# Designing a minibinder against an integrase SAM-like domain

An arginine stands amid other arginines and lysines on a helix of this target, forming a strongly positive surface. The target is an integrase SAM-like N-terminal domain-containing protein from Gammaproteobacteria, and the binder is a helical minibinder of 77 residues.

Target sequence: MRPANQYQAEKHMEHLLSRKLTGNRHTKVKEHTRRAKRIAAIIWTQFQVGPYQYQIKHLHWYLHSQTKHLKPATRYRYWLTIKNILKALNKEAGWIGQLQGTWIKPEGAKHHVTTKD

Starting binder: SLTAKEAEEFLDSLSDKEKEAWARENLGGYMERFKEEDPEFYNEAIANGDFMDVVDMVAGMYLEDLEDEEESSSSSQ

Predicted structure:
Amino acid sequence: MRPANQYQAEKHMEHLLSRKLTGNRHTKVKEHTRRAKRIAAIIWTQFQVGPYQYQIKHLHWYLHSQTKHLKPATRYRYWLTIKNILKALNKEAGWIGQLQGTWIKPEGAKHHVTTKD
Amino acid sequence: SLTAKEAEEFLDSLSDKEKEAWARENLGGYMERFKEEDPEFYNEAIANGDFMDVVDMVAGMYLEDLEDEEESSSSSQ
Repeated sequence: MRPANQYQAEKHMEHLLSRKLTGNRHTKVKEHTRRAKRIAAIIWTQFQVGPYQYQIKHLHWYLHSQTKHLKPATRYRYWLTIKNILKALNKEAGWIGQLQGTWIKPEGAKHHVTTKD
Repeated sequence: SLTAKEAEEFLDSLSDKEKEAWARENLGGYMERFKEEDPEFYNEAIANGDFMDVVDMVAGMYLEDLEDEEESSSSSQ
């Protein structure tokens, strides 16, 4: 069903990911779900579609026009979230090659746990 | 130090309240990094009173970094 507003688009995304990505990585699913809901809100504002109506052009628009201001490591995390959305929609094999760009994992991604040191 | 699998199992075992407390004690650097690198997301979460969004984000970032570090090290095994 097409969402009537931003809030419904976010809920549709949350429901999609909660049903398709459940498993051994619940904390990481929550991270991607939070980011994906933001993605859904932004795409809905621009195109008035929810995740079940996505075409490749909607995700392409988001990745190439809405993440340019982010640092490379952060853009890479948004790319990881997009891949999870594609997986949940069963579109990864068909779309991932057309969506790849400059968000390759940065070299030197490092452990940043702040502990008592 | 925890492996990525051990950290994931630990965090998945916590209630939201316990996870928030643990993240505030142990993931302060990740919270600062999240705020710096994605301020619009961070500020929106704070403005909406959704601090658990921040907790979930930084916990996921921590697990992703642990996995990446292990993959880099395992290429020499």

That arginine is target R34. Each mutant below changes the binder and is compared with the running best. All structures and binding effects come from computation, not experiment.

## L11F/K19D/D68E/E69Y

Q: Binder L11 grazes target T27, K19 lies near the like-charged target K30, D68 pairs with target K105, and E69 brushes target K110. What does L11F/K19D/D68E/E69Y do?

A: Predicted affinity decreases. F11 packs on T27, D19 pairs with K30, and Y69 lies against target G108 to K110. E68 packs on K105 without the salt bridge, and binder E37 leaves target K71; these losses may outweigh the gains.

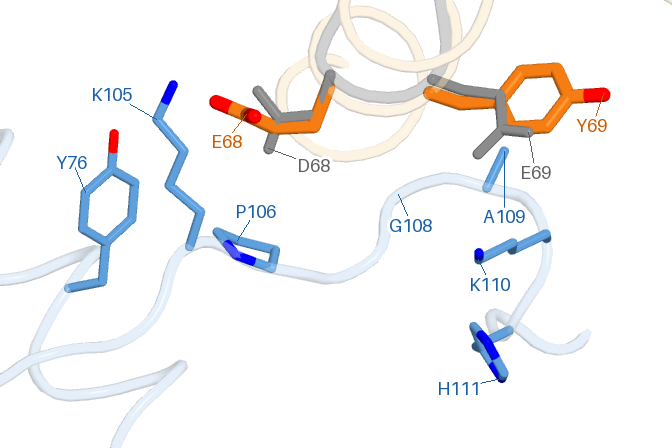
D68E and E69Y near target K105, P106 and G108 to K110, with old side chains gray, new ones orange and target residues blue. In every panel, a dashed line is a polar contact in that particular model; the text follows the consensus of the predictions, so the two can differ.

## M52L/D53S

Q: Binder M52 has no steady partner, while D53 forms a salt bridge with target R34. How does M52L/D53S fare?

A: It is predicted to bind more weakly. The pose shifts, and neither new residue holds a contact. Binder D38 turns to target R34 and R38, giving up a hydrogen bond to target Y78 that may matter.

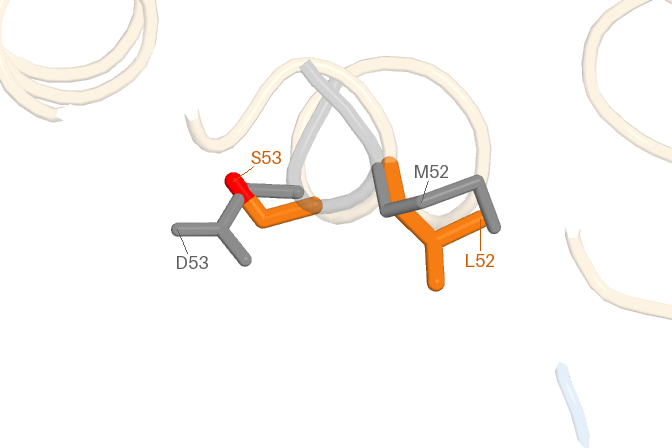
D53S and M52L, with the old binder laid onto the new pose and no target residue close enough to draw.

## L27V/M57Y/Y62F/L66M

Q: Binder M57 rests on target E31 and R34, and Y62 on target V113; L27 and L66 lack steady contacts. What follows from L27V/M57Y/Y62F/L66M?

A: Predicted affinity is much lower. V27 reaches V113, F62 only skims target H111, and Y57 hydrogen-bonds to target R35. Binder F41 loses R35 and L63 loses target K28, so the larger ring may disturb nearby packing.

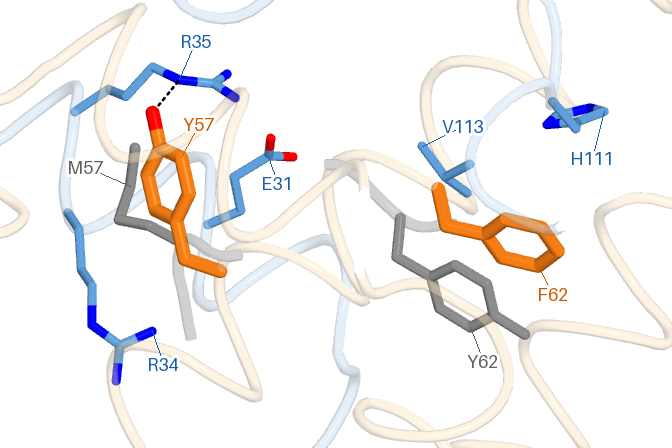
M57Y and Y62F with target E31, R34, R35, H111 and V113.

## D53S/D68E

Q: Binder D53 pairs with target R34, and D68 with target K105. What happens with D53S/D68E?

A: Predicted affinity increases, and this becomes the running best. In a shifted pose, S53 hydrogen-bonds to R34, binder D50 supplies a salt bridge to it, and E68 keeps K105. Sharing R34 between serine and a nearby acid may help. Both changes appeared in mutants predicted to be weaker, so context seems important.

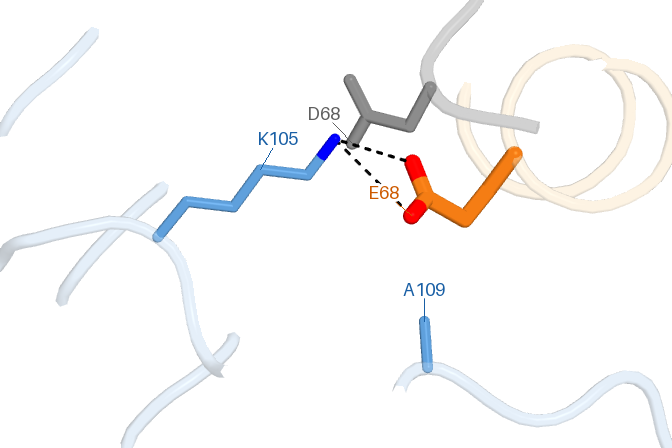
D68E with target K105 and A109.

## E37D/E40A/F41Y/D56Y

Q: Binder E37 touches target K71 and T74, E40 pairs with target R38, and F41 covers target R34, R35 and R38. D56 meets target K30 and pairs with R34. Where does E37D/E40A/F41Y/D56Y lead?

A: The mutant is predicted to bind more tightly and becomes the running best. Y56 spreads across target T27, K30, E31 and R34, and D37 gains a salt bridge to K71. Y41 stays on R38, which A40 hardly reaches. An aromatic ring suits the carbon-rich stems of long charged side chains, which may explain the gain, though no change is tested alone.

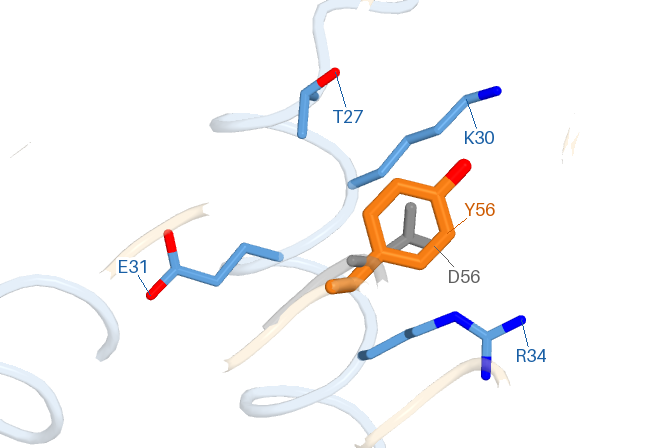
D56Y with target T27, K30, E31 and R34.

## D12S/R33W/M57Y/S72T

Q: Binder D12 hydrogen-bonds to target H26 and T27, R33 sits near target R77, M57 packs on target E31 and R35, and S72 grazes target K110 and H111. What comes of D12S/R33W/M57Y/S72T?

A: Predicted affinity decreases sharply, and the binder docks differently. W33 meets target A73 and P106 to G108, and Y57 hydrogen-bonds to E31. S12 and T72 hold nothing steadily; losing the D12 anchor is a plausible cost.

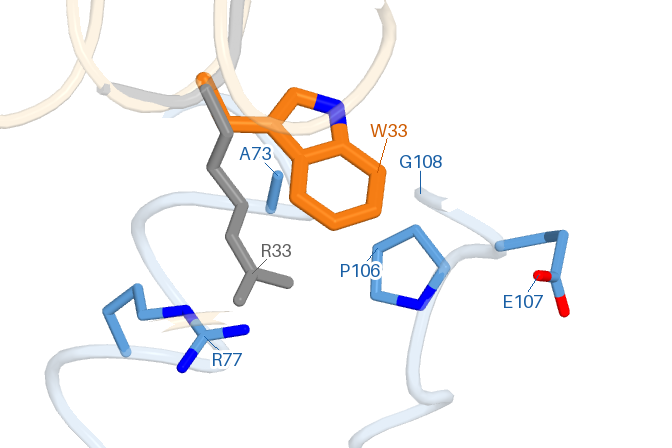
R33W with target A73, R77 and P106 to G108, the old binder laid onto the new pose.

## R33M/G60D

Q: Binder R33 faces the like charge of target R77, and G60 just reaches target E31. What is the effect of R33M/G60D?

A: Predicted affinity is about the same, so the running best stays. In a different pose, M33 packs on target A73 and P106 to G108, while D60 pairs with target R25 and hydrogen-bonds to target T27 and K28. One arrangement seems to replace another of similar worth.

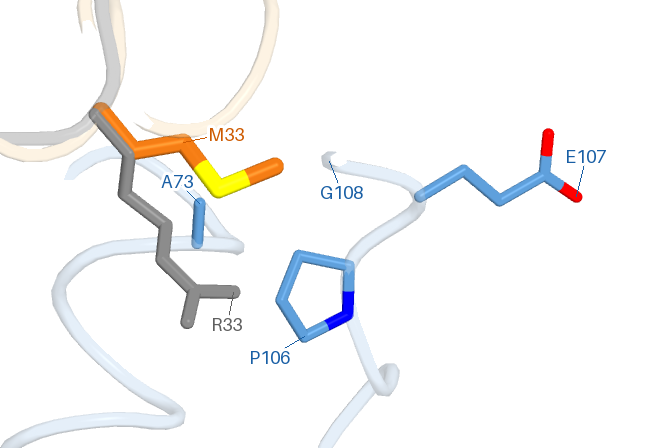
R33M with target A73 and P106 to G108, the old binder laid onto the new pose.

## Y41D/E44D/Y56A/E71T

Q: Binder Y41 and E44 hold target R38, Y56 covers the target's T27 to R34 patch, and E71 has no steady partner. How does Y41D/E44D/Y56A/E71T compare?

A: It is predicted to bind far more weakly, with no reliable placement on the target. Removing both rings probably strips away important packing.

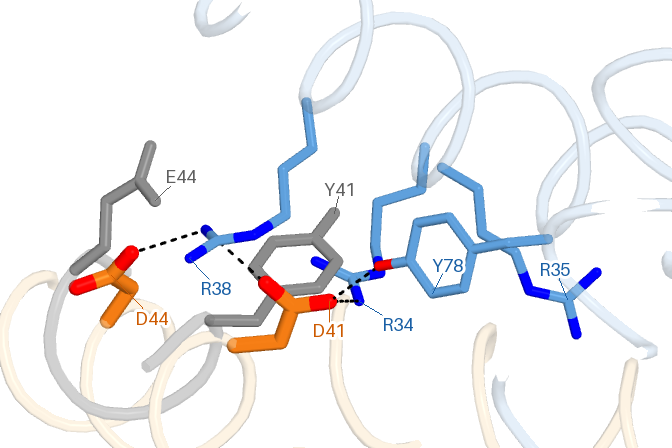
Y41D and E44D with target R34, R35, R38 and Y78.

## Y41D/S53D

Q: Binder Y41 lies on target R38, and S53 hydrogen-bonds to target R34. What do the acids of Y41D/S53D bring?

A: Predicted affinity is much lower. Both pair with R34, and D41 also with R38. But the pose shifts: binder D50 and Y56 lose R34, and D38 loses its packing on target Y78. The new salt bridges appear to displace more useful contacts.

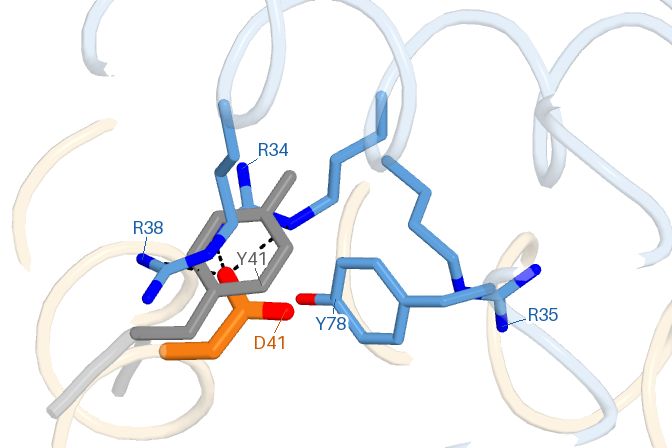
Y41D with target R34, R35, R38 and Y78.

## D50E/E64R/E67R/E71R

Q: Binder D50, E64 and E67 pair with target R34, R77 and K28, respectively, while E71 is unengaged. What does D50E/E64R/E67R/E71R do?

A: Predicted affinity decreases steeply, and no dependable pose emerges. Arginines replacing acids opposite K28 and R77 likely turn attraction into repulsion.

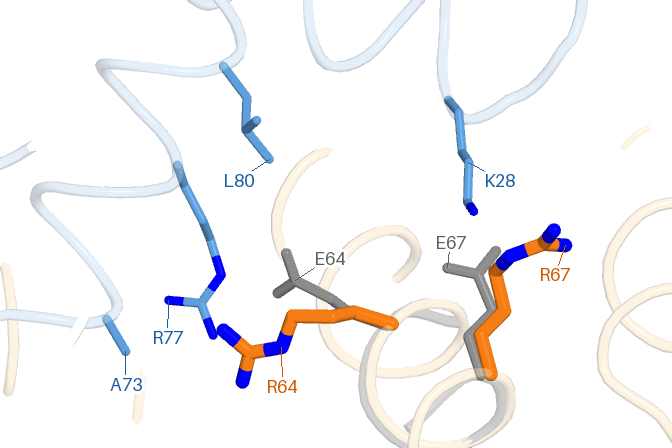
E64R and E67R laid onto the earlier pose, with target K28, A73, R77 and L80.

## D38E/E44I/L63Y/E71D

Q: Binder D38 nestles against target L70, T74 and Y78, E44 pairs with target R38, and L63 rests on target K28. E71 has no regular contact. How does D38E/E44I/L63Y/E71D fare?

A: Far weaker binding is predicted, and the pose is uncertain. Isoleucine cannot keep the R38 salt bridge, and the longer E38 or bulkier Y63 may fit poorly.

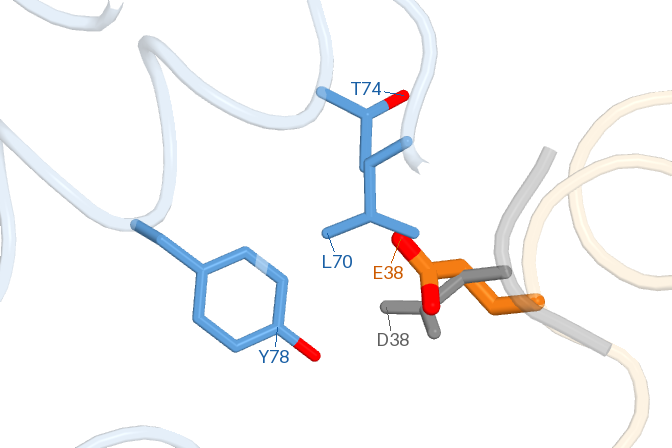
D38E laid onto the earlier pose, with target L70, T74 and Y78.

## M52F/Y56A

Q: Binder M52 brushes target R34, and Y56 spans target T27, K30, E31 and R34. What happens with M52F/Y56A?

A: Predicted affinity is far lower, without a trustworthy pose. Alanine cannot cover the patch, and a ring at position 52 apparently does not compensate.

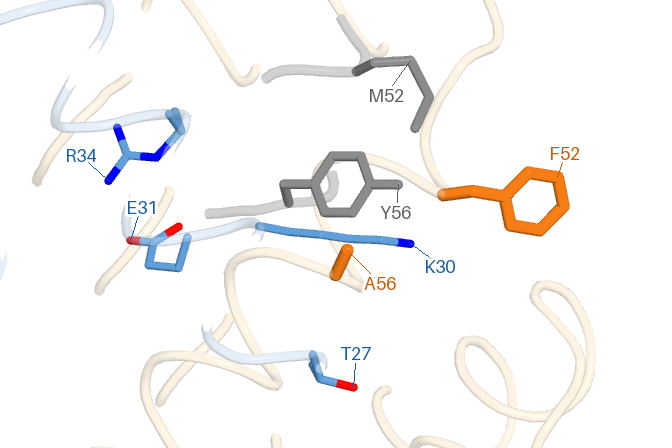
Y56A and M52F with target T27, K30, E31 and R34.

## D37I/L63I/E67F/E71R

Q: Binder D37 pairs with target K71, L63 and E67 meet target K28, and E71 is free. What follows from D37I/L63I/E67F/E71R?

A: The mutant is predicted to bind much more weakly and finds no convincing position. Losing the acidic partners of both lysines is a likely cause.

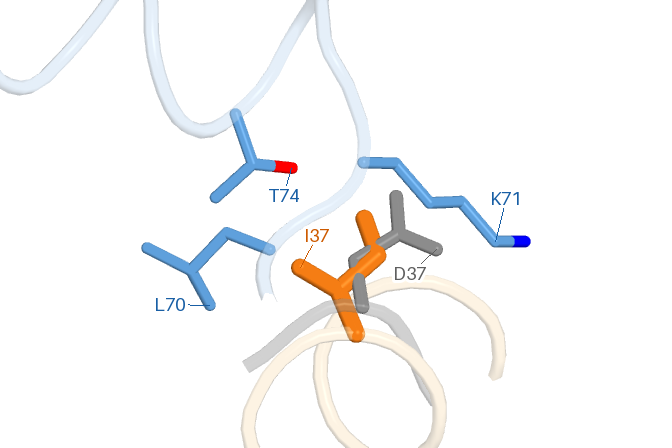
D37I laid onto the earlier pose, with target L70, K71 and T74.

## Y41L/Y56W

Q: Binder Y41 packs on target R38, and Y56 on the patch around target K30 and E31. How does Y41L/Y56W compare?

A: Predicted affinity decreases greatly, and the docking is unresolved. Both replacements are hydrophobic, so shape or the tyrosine hydroxyls may matter.

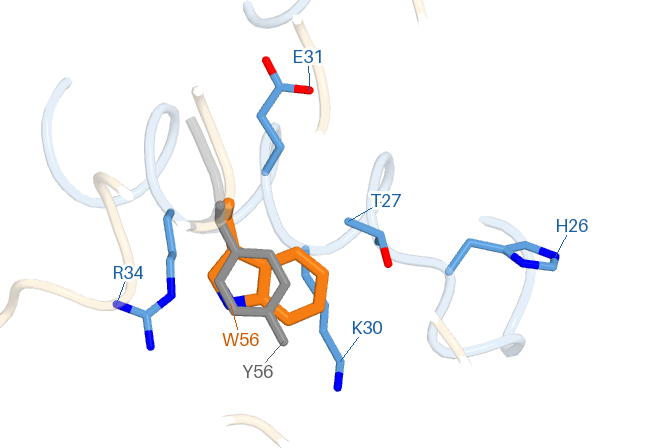
Y56W laid onto the earlier pose, with target H26, T27, K30, E31 and R34.

## Y41W/Y56W

Q: With binder Y41 on target R38 and Y56 across target T27, K30, E31 and R34, what does Y41W/Y56W give?

A: Predicted affinity is much lower. W41 covers target R34, R35 and R38, but W56 misses E31. As the pose shifts, binder D37 loses its salt bridge to target K71, D38 its packing on target Y78, and S53 its hydrogen bond to R34. The larger rings may push the binder out of register.

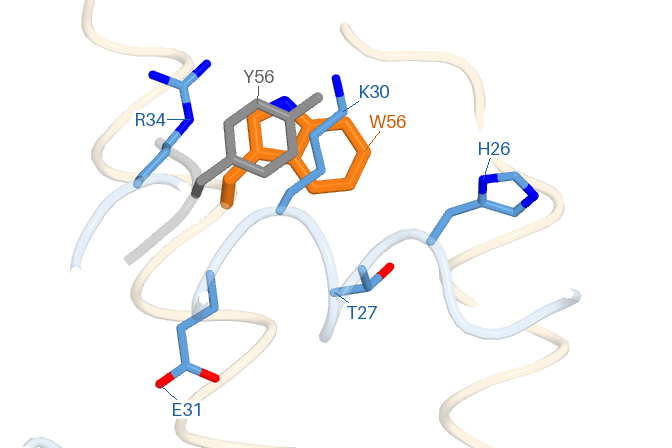
Y56W with target H26, T27, K30, E31 and R34.

## K19S/M57T

Q: Binder K19 sits near the positive target K30, and M57 packs on target E31 and R35. What is the effect of K19S/M57T?

A: Much weaker binding is predicted, with no settled pose. Short, branched threonine may lack methionine's reach, outweighing any relief from repulsion.

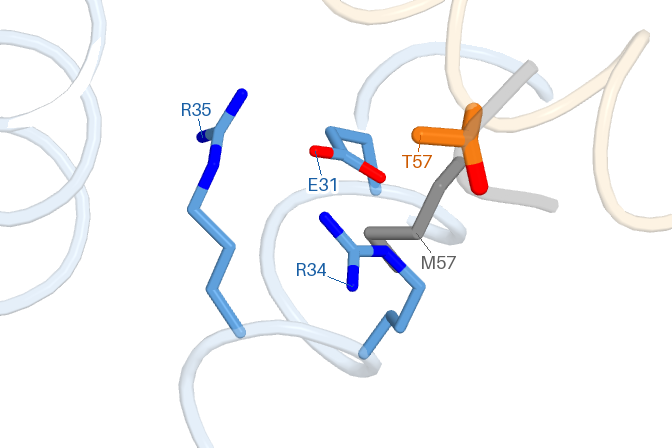
M57T with target E31, R34 and R35.

## E8S/K19S/Y41W/Y56W

Q: Binder E8 skims target H26 and K28, K19 neighbors target K30, Y41 lies on target R38, and Y56 covers target T27, K30, E31 and R34. Where does E8S/K19S/Y41W/Y56W lead?

A: Predicted affinity decreases substantially. Neither serine holds a contact, and the shifted pose loses the same links to target K71, Y78 and R34 as with Y41W/Y56W alone. This again points to the tryptophan pair.

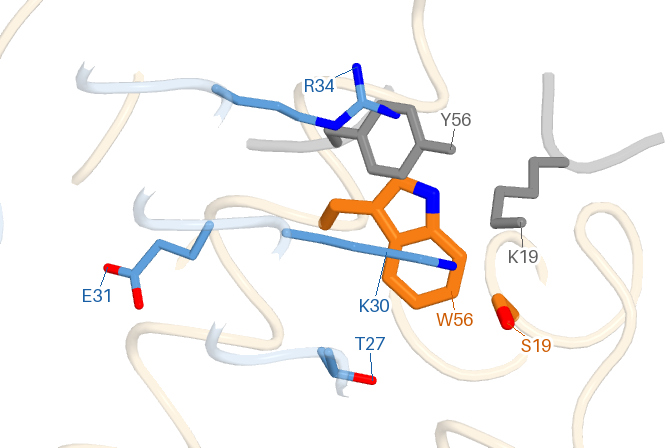
Y56W and K19S with target T27, K30, E31 and R34.

## D37S/D50W/E71Y/S72N

Q: Binder D37 pairs with target K71 and D50 with target R34; E71 is unengaged, and S72 grazes target K110 and H111. What does D37S/D50W/E71Y/S72N do?

A: It is predicted to bind far more weakly, and its placement is unreliable. Neither S37 nor W50 can form a salt bridge, which probably contributes.

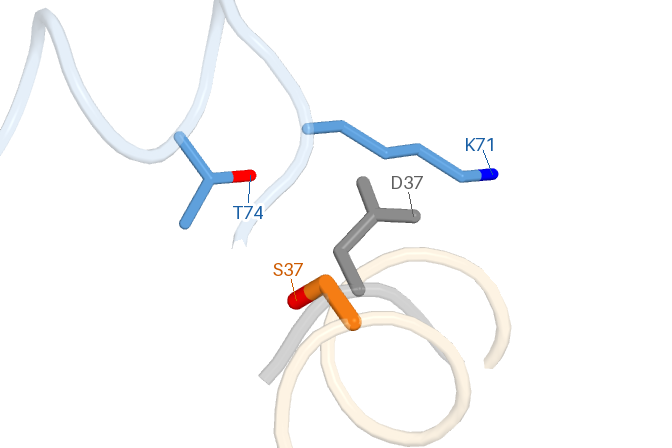
D37S laid onto the earlier pose, with target K71 and T74.

## K19S/S53E/E69Y/S72P

Q: Binder K19 is near target K30, S53 hydrogen-bonds to target R34, E69 lacks a steady partner, and S72 brushes target K110 and H111. How does K19S/S53E/E69Y/S72P fare?

A: Predicted affinity is far lower. E53 pairs with R34, while the other new residues make no lasting contact. The pose shifts, costing binder D38 its packing on target Y78 and Y56 its contact with target T27. As with S53D, an acid here may pull the interface out of alignment.

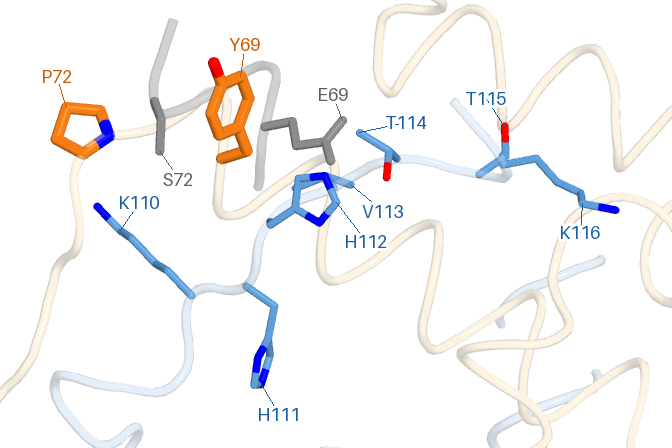
E69Y and S72P with the target stretch from K110 to K116.

## The resulting design

The overall best carries E37D/E40A/F41Y/D53S/D56Y/D68E. Its predicted affinity is far higher than that of the starting binder, and its interface is modelled with confidence.

Final binder: SLTAKEAEEFLDSLSDKEKEAWARENLGGYMERFKEDDPAYYNEAIANGDFMSVVYMVAGMYLEDLEEEEESSSSSQ

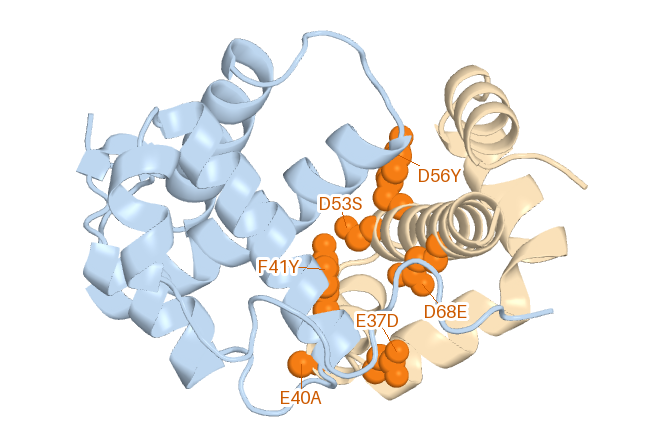
The final complex, with the target pale blue, the binder pale orange and side chains that differ from the start as orange spheres.

## What this target wants

The predictions favor a packed center surrounded by well-placed acids, although grouped changes leave each position's share uncertain. In the center, they favor binder Y56 across target T27, K30, E31 and R34, Y41 on target R38, and flexible M57 against target E31 and R35. Target R34 seems best served by a small polar residue at binder position 53 and an acid at 50.

Around this center, the favored design sets binder D37 against target K71, E44 against R38, E64 against R77, and E67 with L63 against K28. Binder D12 hydrogen-bonds to target H26 and T27, and D38 to target Y78.

The predictions disfavor shrinking the tyrosines or enlarging both to tryptophan, replacing M57 with tyrosine or threonine, and swapping the surrounding acids for basic or hydrophobic residues. Even on this positive surface, mutants with added acids at binder positions 41 or 53 are predicted to bind more weakly, so a new salt bridge seems worthwhile only if the existing fit survives.